# Antibody edits along a strand of a Solirubrobacter DUF2188 protein

The binder covered an exposed β-strand of a DUF2188 domain-containing protein from Solirubrobacter, together with the turn leading into it and the acidic tail that followed. This surface mixed hydrophobic side chains with a histidine, an arginine and several carboxylates. All structures and changes in binding described here were computed, and none was tested by experiment.

Target sequence: MTSAAPLHVIPHRLGTWHVQREGEEEPLSEHGSETEAELAATRDAGGADVFVHDRYERVHIAGCADE

Starting antibody Fv: VH: QVQLVQSGAEVKKPGSSVKVSCKASGGSLRKYAVGWVRQAPGQGLEWVGSVDTMFGTTNYARKFQGRVTITADKSSNIAYMELTSLRFEDTAVYYCARGQIIIFTSEGTPYTDGLDVWGQGTTVTVSS VL: QSALTQPPSASGSPGQSVTISCTGTYNDNEDRIFYSWYQQHAGKVPKLMIFENDKRPSGVPDRFSGSKSGNTASLTVSGLQAEDEADYYCSSYDLTLDELVFGGGTKLTVL

In silico complex, binder last:
Amino acid sequence: MTSAAPLHVIPHRLGTWHVQREGEEEPLSEHGSETEAELAATRDAGGADVFVHDRYERVHIAGCADE
Amino acid sequence: QVQLVQSGAEVKKPGSSVKVSCKASGGSLRKYAVGWVRQAPGQGLEWVGSVDTMFGTTNYARKFQGRVTITADKSSNIAYMELTSLRFEDTAVYYCARGQIIIFTSEGTPYTDGLDVWGQGTTVTVSS
Amino acid sequence: QSALTQPPSASGSPGQSVTISCTGTYNDNEDRIFYSWYQQHAGKVPKLMIFENDKRPSGVPDRFSGSKSGNTASLTVSGLQAEDEADYYCSSYDLTLDELVFGGGTKLTVL
């Protein structure tokens, strides 16, 4: 049973990117790039999936961190 | 860093089959797709197909439909490509490569692009 | 047969810029086609240089840049160096064929 809701990396105004837990209104963090946000989300996911959104209605699945 | 290590070179007769392996080390294939790209001598890159490790979705180039099977074994961190009914024209270097799993949010079929880690290649020679 | 057309060759002198084109045969009316570029030195494995039209993977110098306009993607290599001499391939997922497609490749010569 997976207990943690997915994280979403979402583009925001002024070129910033938010990391947001699915179902919560406030972002967990804000970043200056997609890359920074994705790394932060992957680190904080606790086994949950990370969905990275772009401005073109696509989502990619964040991979596991390299060793 | 993740590395993709492929099985060794193969010499095959026409009509036979080959199965090439691709093992990730220093990282996981979990939540990635593994694609296969071949290159005949003196020629360009040609897509063969892929499988993703999350949904199990396969994508086979139409040229190979019916002759190729691409699989991934999540437990061993290995992907495979098997090509059957080999022809002389199948002589090539076969690469595996890792890519992201990508989905349009309004339509759900996963695909891959942006192949960022490549195996060393496996030479398959088809000769009589 | 490739659905992505590249010039077979391109050349430039050290320090100059070269742009390699990659033209699809299908209209991208909804901006749903994204291009990648791969560099391949003779006898070596391909290396991803650009993805999602204009993004560089970590470790790729910023003198490599990508762009897209309509159904044409472009790779620009500025400040040419001898080690840039290689074959360059574009690729995209073809929404009509439902498969990844590579261009025919461009041999870049640094004079």

Residues were numbered sequentially along each chain, without an antibody numbering scheme. Binder residues are marked heavy or light.

In the starting model, heavy I101, I103 and T105 in CDR-H3 formed backbone hydrogen bonds with target I61, V59 and E57, respectively. Both binder chains gathered around target R58, while heavy R98 formed a salt bridge with target D66 in the tail. Each candidate was made from the working design, the best up to that point, and compared with it.

## The surroundings of target R58 and the tail

In candidate 1, heavy F104Y rendered the binder no more or less sticky toward the target in the prediction. This CDR-H3 phenylalanine lay against target R58, and tyrosine did the same. Either ring can offer a flat face to an arginine, and the added hydroxyl apparently contributed little. The edit was not kept.

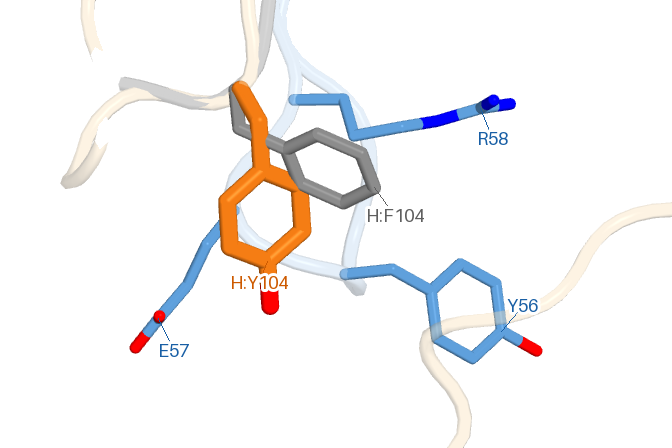
Heavy F104Y beside target Y56, E57 and R58, with the old side chain in gray, the new one in orange and target residues in blue. Only one of the repeated predictions is pictured each time, with dashes for its possible hydrogen bonds; the description keeps to bonds found in a majority of the models.

Introducing heavy I102M and Y111Q in candidate 2 gave looser predicted binding. Within CDR-H3, the isoleucine had rested against target R58 and the tyrosine had hydrogen-bonded to it. The edited binder could not be placed reliably, so its contacts were unknown. Disturbing the surroundings of the arginine may have been costly, but neither edit could be blamed individually, and both were dropped.

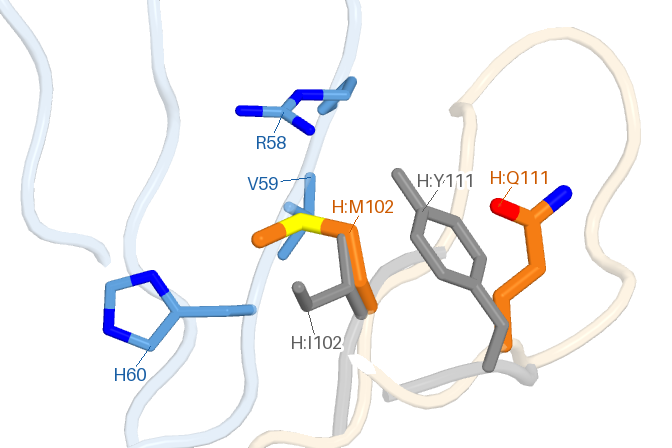
Heavy I102M and Y111Q with target R58, V59 and H60.

Owing to heavy Y32N, the modelled complex of candidate 3 weakened. The CDR-H1 tyrosine had covered target G63, where the absence of a side chain lets a ring approach the backbone. The smaller, polar asparagine probably could not supply that surface, although no dependable pose was available to confirm this. Tyrosine was retained.

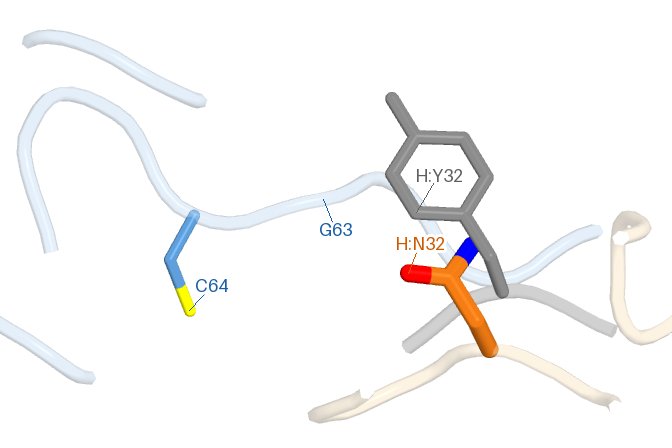
Heavy Y32N with target G63 and C64.

## The rim of the interface

The light D31E edit in candidate 4 left the binder's predicted stickiness about the same. Aspartate at this CDR-L1 position only grazed target Y56, as did glutamate. Lengthening the side chain at constant charge found no new partner, and the edit was set aside.

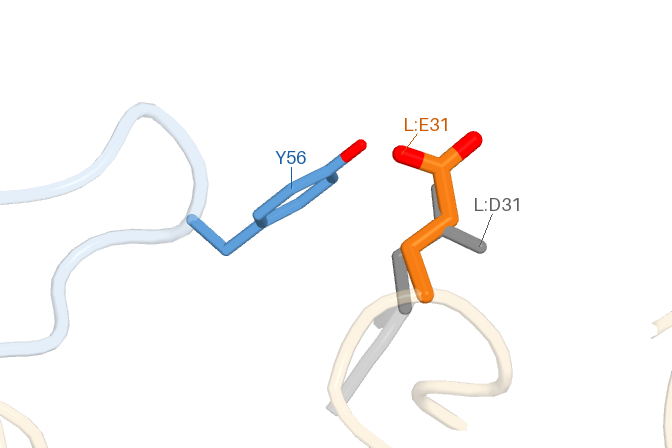
Light D31E with target Y56.

When heavy T109I was introduced in candidate 5, computed binding held steady. Neither residue at this CDR-H3 position made a persistent contact with the target, so the added hydrophobic surface presumably had nothing to bury against. Threonine stayed.

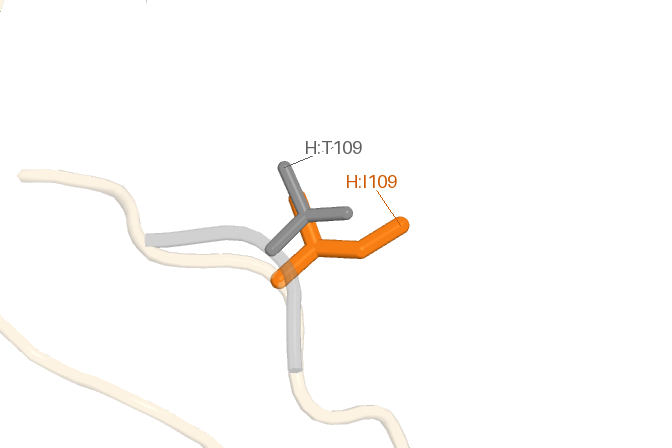
Heavy T109I, with no target residue near enough to be drawn.

With heavy S106R, the complex of candidate 6 was predicted to hold as before. The CDR-H3 serine had brushed target E57, and the longer arginine lay against it. No salt bridge appeared despite the opposite charges, and the working design remained the starting sequence.

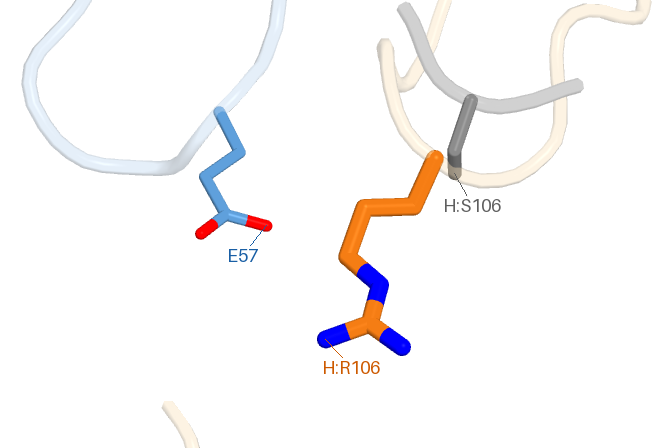
Heavy S106R with target E57.

## The paired strand and its flanks

In candidate 7, heavy Q100K made the modelled binder neither more nor less sticky. The CDR-H3 glutamine had both leaned on target H60 and hydrogen-bonded to it, whereas lysine kept only the packing. That bond was evidently either modest in value or compensated in some way. The edit was not adopted.

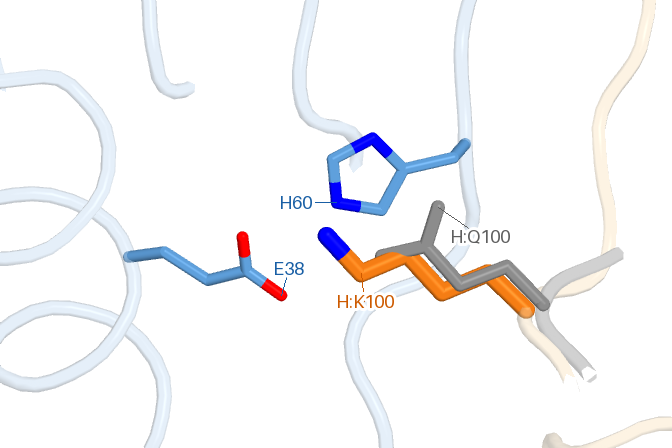
Heavy Q100K with target E38 and H60.

Introducing heavy I103Y in candidate 8 produced tighter predicted binding. Tyrosine preserved the backbone hydrogen bonding to target V59 and added packing against that valine, suggesting that the larger ring covered this hydrophobic part of the strand better.

Other contacts shifted as well. Heavy K31 gained a hydrogen bond to the backbone of target A48, and heavy M54 and F55 in CDR-H2 settled against target D49 and I61, respectively. Heavy T105 lost its packing with target E57 and V59, and heavy Y111 lost its hydrogen bond to target R58. This candidate became the working design.

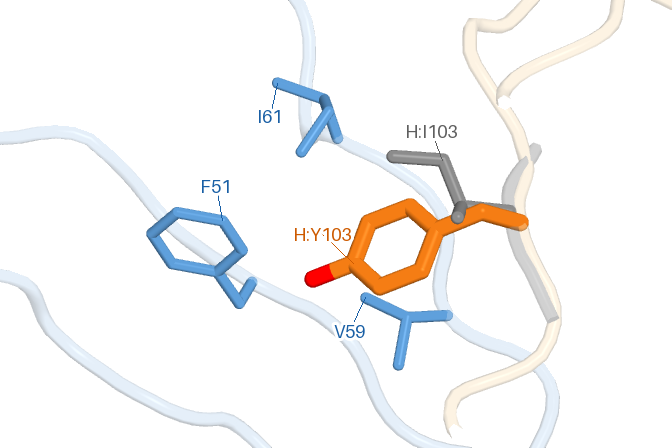
Heavy I103Y with target F51, V59 and I61.

Owing to heavy S28T and T105I together, the computed complex of candidate 9 strengthened. In CDR-H1, heavy T28 reached target C64, where serine had made no lasting contact. Heavy I105 gave up the threonine side chain's hydrogen bond to the backbone of target E57, but kept the main-chain pairing and packed against target E57 and V59.

Heavy Y111 regained its bond to target R58 and heavy D113 formed a salt bridge with the same arginine, while heavy K31 lost its bond to target A48. Better nonpolar packing was a plausible cause of the gain, though the share of each edit was unresolved. Both were carried forward alongside heavy I103Y.

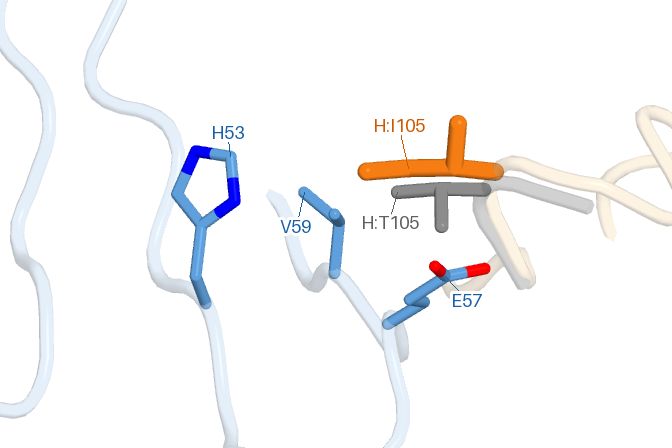
Heavy T105I with target H53, E57 and V59.

Candidate 10 repeated heavy F104Y on the new working design, and the binder was again predicted to be about as sticky as before. Both rings lay against target R58. Heavy K31 gained packing with target I61 and light E52 moved away from the like charge of target E34, but the salt bridge from heavy D113 to target R58 was lost. Phenylalanine was kept.

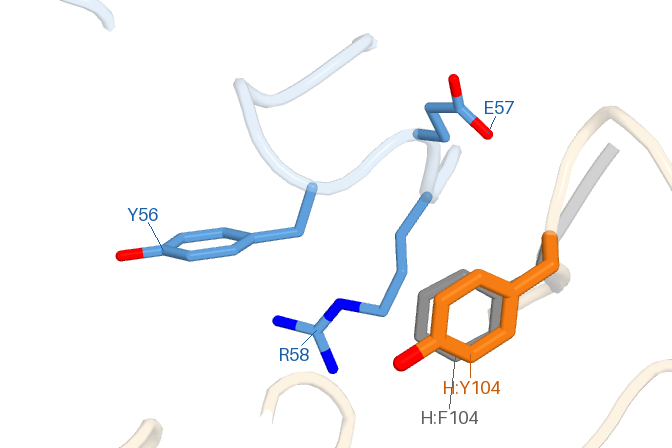
Heavy F104Y with target Y56, E57 and R58.

Introducing heavy Y103R in candidate 11 led to far looser predicted binding. Arginine maintained the backbone pairing with target V59 but lost the tyrosine's packing there, and the heavy D113 salt bridge also disappeared. A charged group probably suited this hydrophobic surface poorly, since it is costly to remove from water. The edit was rejected.

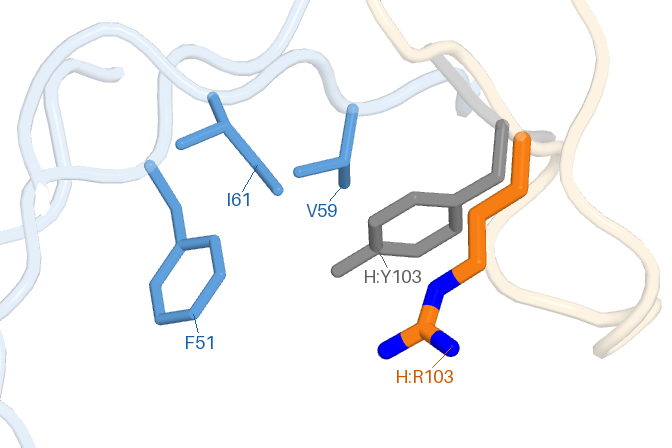
Heavy Y103R with target F51, V59 and I61.

## Charged contacts at target D66 and R58

As a result of heavy R98G, the modelled complex of candidate 12 weakened. Arginine at the base of CDR-H3 had paired with target D66, whereas glycine made no stable contact. Heavy V2 also lost its packing with target D66, heavy G26 its backbone bond with target E67, and heavy Y32 its packing with target G63. The arginine thus appeared to hold the acidic tail in place for its neighbours, and it was retained.

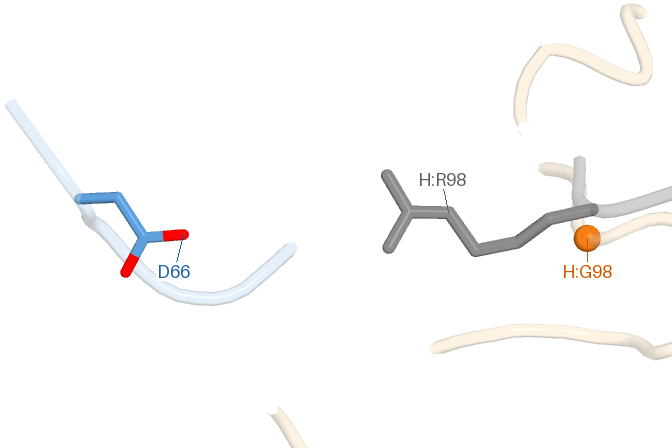
Heavy R98G with target D66.

In candidate 13, heavy D113Y rendered the binder less sticky in the prediction. The CDR-H3 aspartate's salt bridge with target R58 became a hydrogen bond from tyrosine, and heavy Y111 lost its own bond to that arginine. New packing between heavy I102 and target H60 did not compensate, nor did the separation of light E52 from target E34. A bulky neutral ring may have fitted this crowded site less well than a small acid. The edit was discarded.

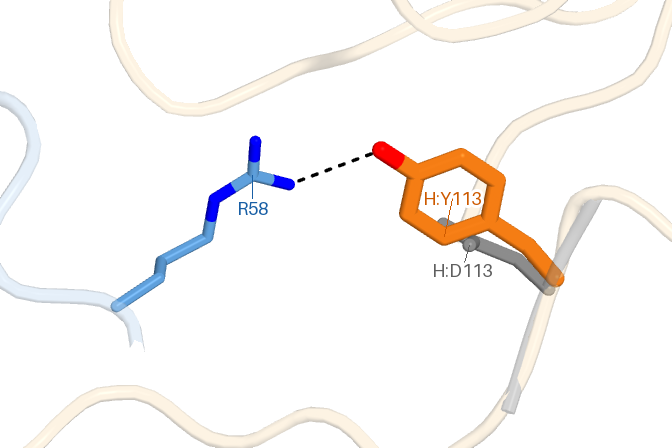
Heavy D113Y with target R58.

When heavy T28A and D113Y were introduced together in candidate 14, computed binding was looser than in the working design. Alanine lost the threonine's contact with target C64, and tyrosine again traded the salt bridge for a hydrogen bond, with the same accompanying shifts. In addition, heavy K31 gained packing with target I61, light D31 lost it with target Y56, and light E52 approached another acid, target D54. Because heavy D113Y was unfavorable alone, the result established no separate cost for heavy T28A. Neither edit was kept.

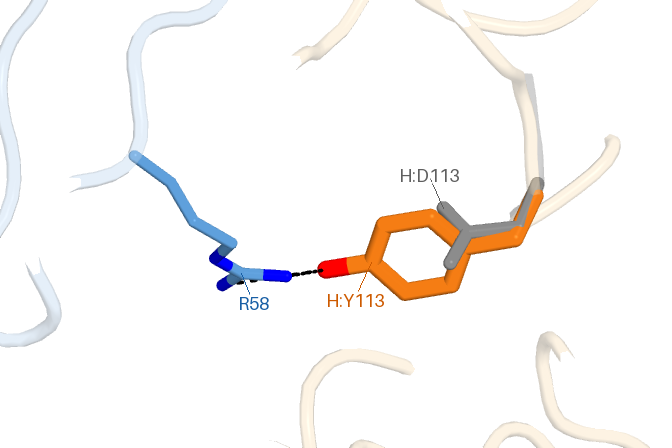
Heavy D113Y with target R58.

## The strand at target V59 and H60

Owing to heavy Y103L, the complex of candidate 15 was predicted to weaken. Like tyrosine, leucine both paired with the backbone of target V59 and packed against it. The changes elsewhere matched those that had been harmless in candidate 10, so the contacts did not explain the loss. A broad ring may simply have covered the site better than a branched aliphatic chain. Tyrosine stayed.

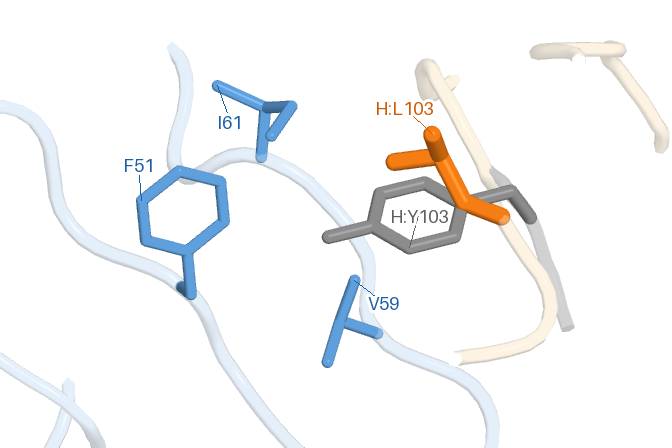
Heavy Y103L with target F51, V59 and I61.

In candidate 16, heavy Q100R rendered the modelled binder stickier toward the target. Arginine kept both the packing and the hydrogen bond with target H60, although it brought a positive charge close to target R58. Heavy K31 regained its bond to the backbone of target A48, and heavy D113 lost its salt bridge. These contacts did not clearly account for the gain. The guanidinium group may have fitted the histidine better than glutamine or lysine did, though lysine had been tried on an earlier working design. The edit was carried forward.

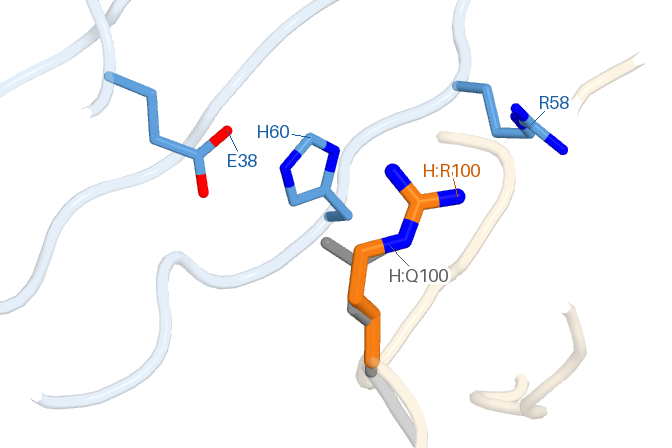
Heavy Q100R with target E38, R58 and H60.

Introducing heavy Y103N and D113P in candidate 17 gave far looser predicted binding. The tyrosine had paired with and covered target V59, while the aspartate by then only skimmed target R58. No trustworthy pose emerged for the edited binder. Asparagine removed the aromatic surface and proline may have distorted CDR-H3, but their effects could not be separated. Both were rejected.

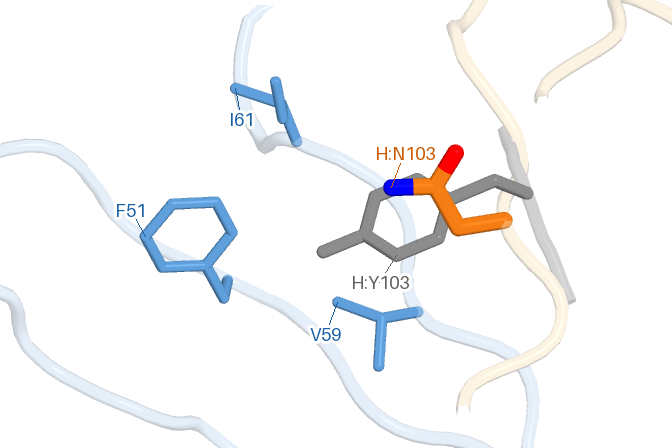
Heavy Y103N with target F51, V59 and I61.

## The interface as a whole

The best design was candidate 16, which carried heavy S28T, Q100R, I103Y and T105I with an unchanged light chain. It was predicted to bind far better than the starting design, and its interface was modelled with moderate confidence.

Final sequences: VH: QVQLVQSGAEVKKPGSSVKVSCKASGGTLRKYAVGWVRQAPGQGLEWVGSVDTMFGTTNYARKFQGRVTITADKSSNIAYMELTSLRFEDTAVYYCARGRIIYFISEGTPYTDGLDVWGQGTTVTVSS VL: QSALTQPPSASGSPGQSVTISCTGTYNDNEDRIFYSWYQQHAGKVPKLMIFENDKRPSGVPDRFSGSKSGNTASLTVSGLQAEDEADYYCSSYDLTLDELVFGGGTKLTVL

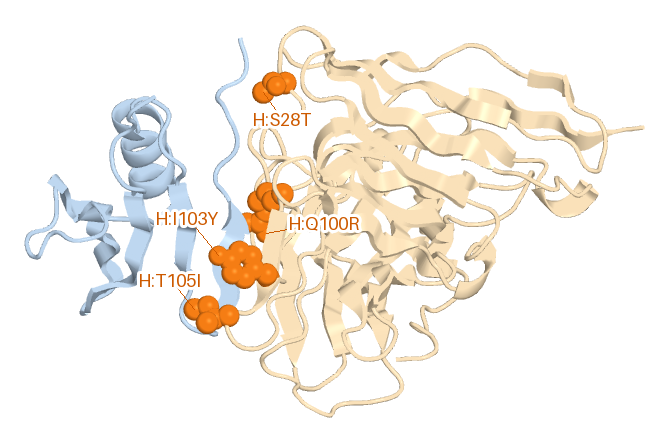
The whole final complex, with the target in pale blue, the binder in pale orange and side chains that differ from the start as orange spheres.

The predictions favored a CDR-H3 that paired with the target strand through the backbone of heavy I101, Y103 and I105 while covering its hydrophobic side chains. The clearest preference was for tyrosine at heavy position 103, over isoleucine, leucine and especially arginine. Arginine was preferred at heavy position 100, beside target H60, and heavy T28 and I105 were favored as a pair. Along the tail, the models favored the positive charge of heavy R98 and the ring of heavy Y32. Around target R58, they accepted either phenylalanine or tyrosine at heavy position 104 and preferred aspartate to tyrosine at heavy position 113, although its salt bridge was dispensable.

The edits tried at the rim brought no predicted benefit. The changes to avoid, according to the models, were placing a positive charge against target V59, shrinking heavy R98 or Y32 at the tail, adding a bulky ring at heavy position 113, and replacing heavy I102 and Y111 together.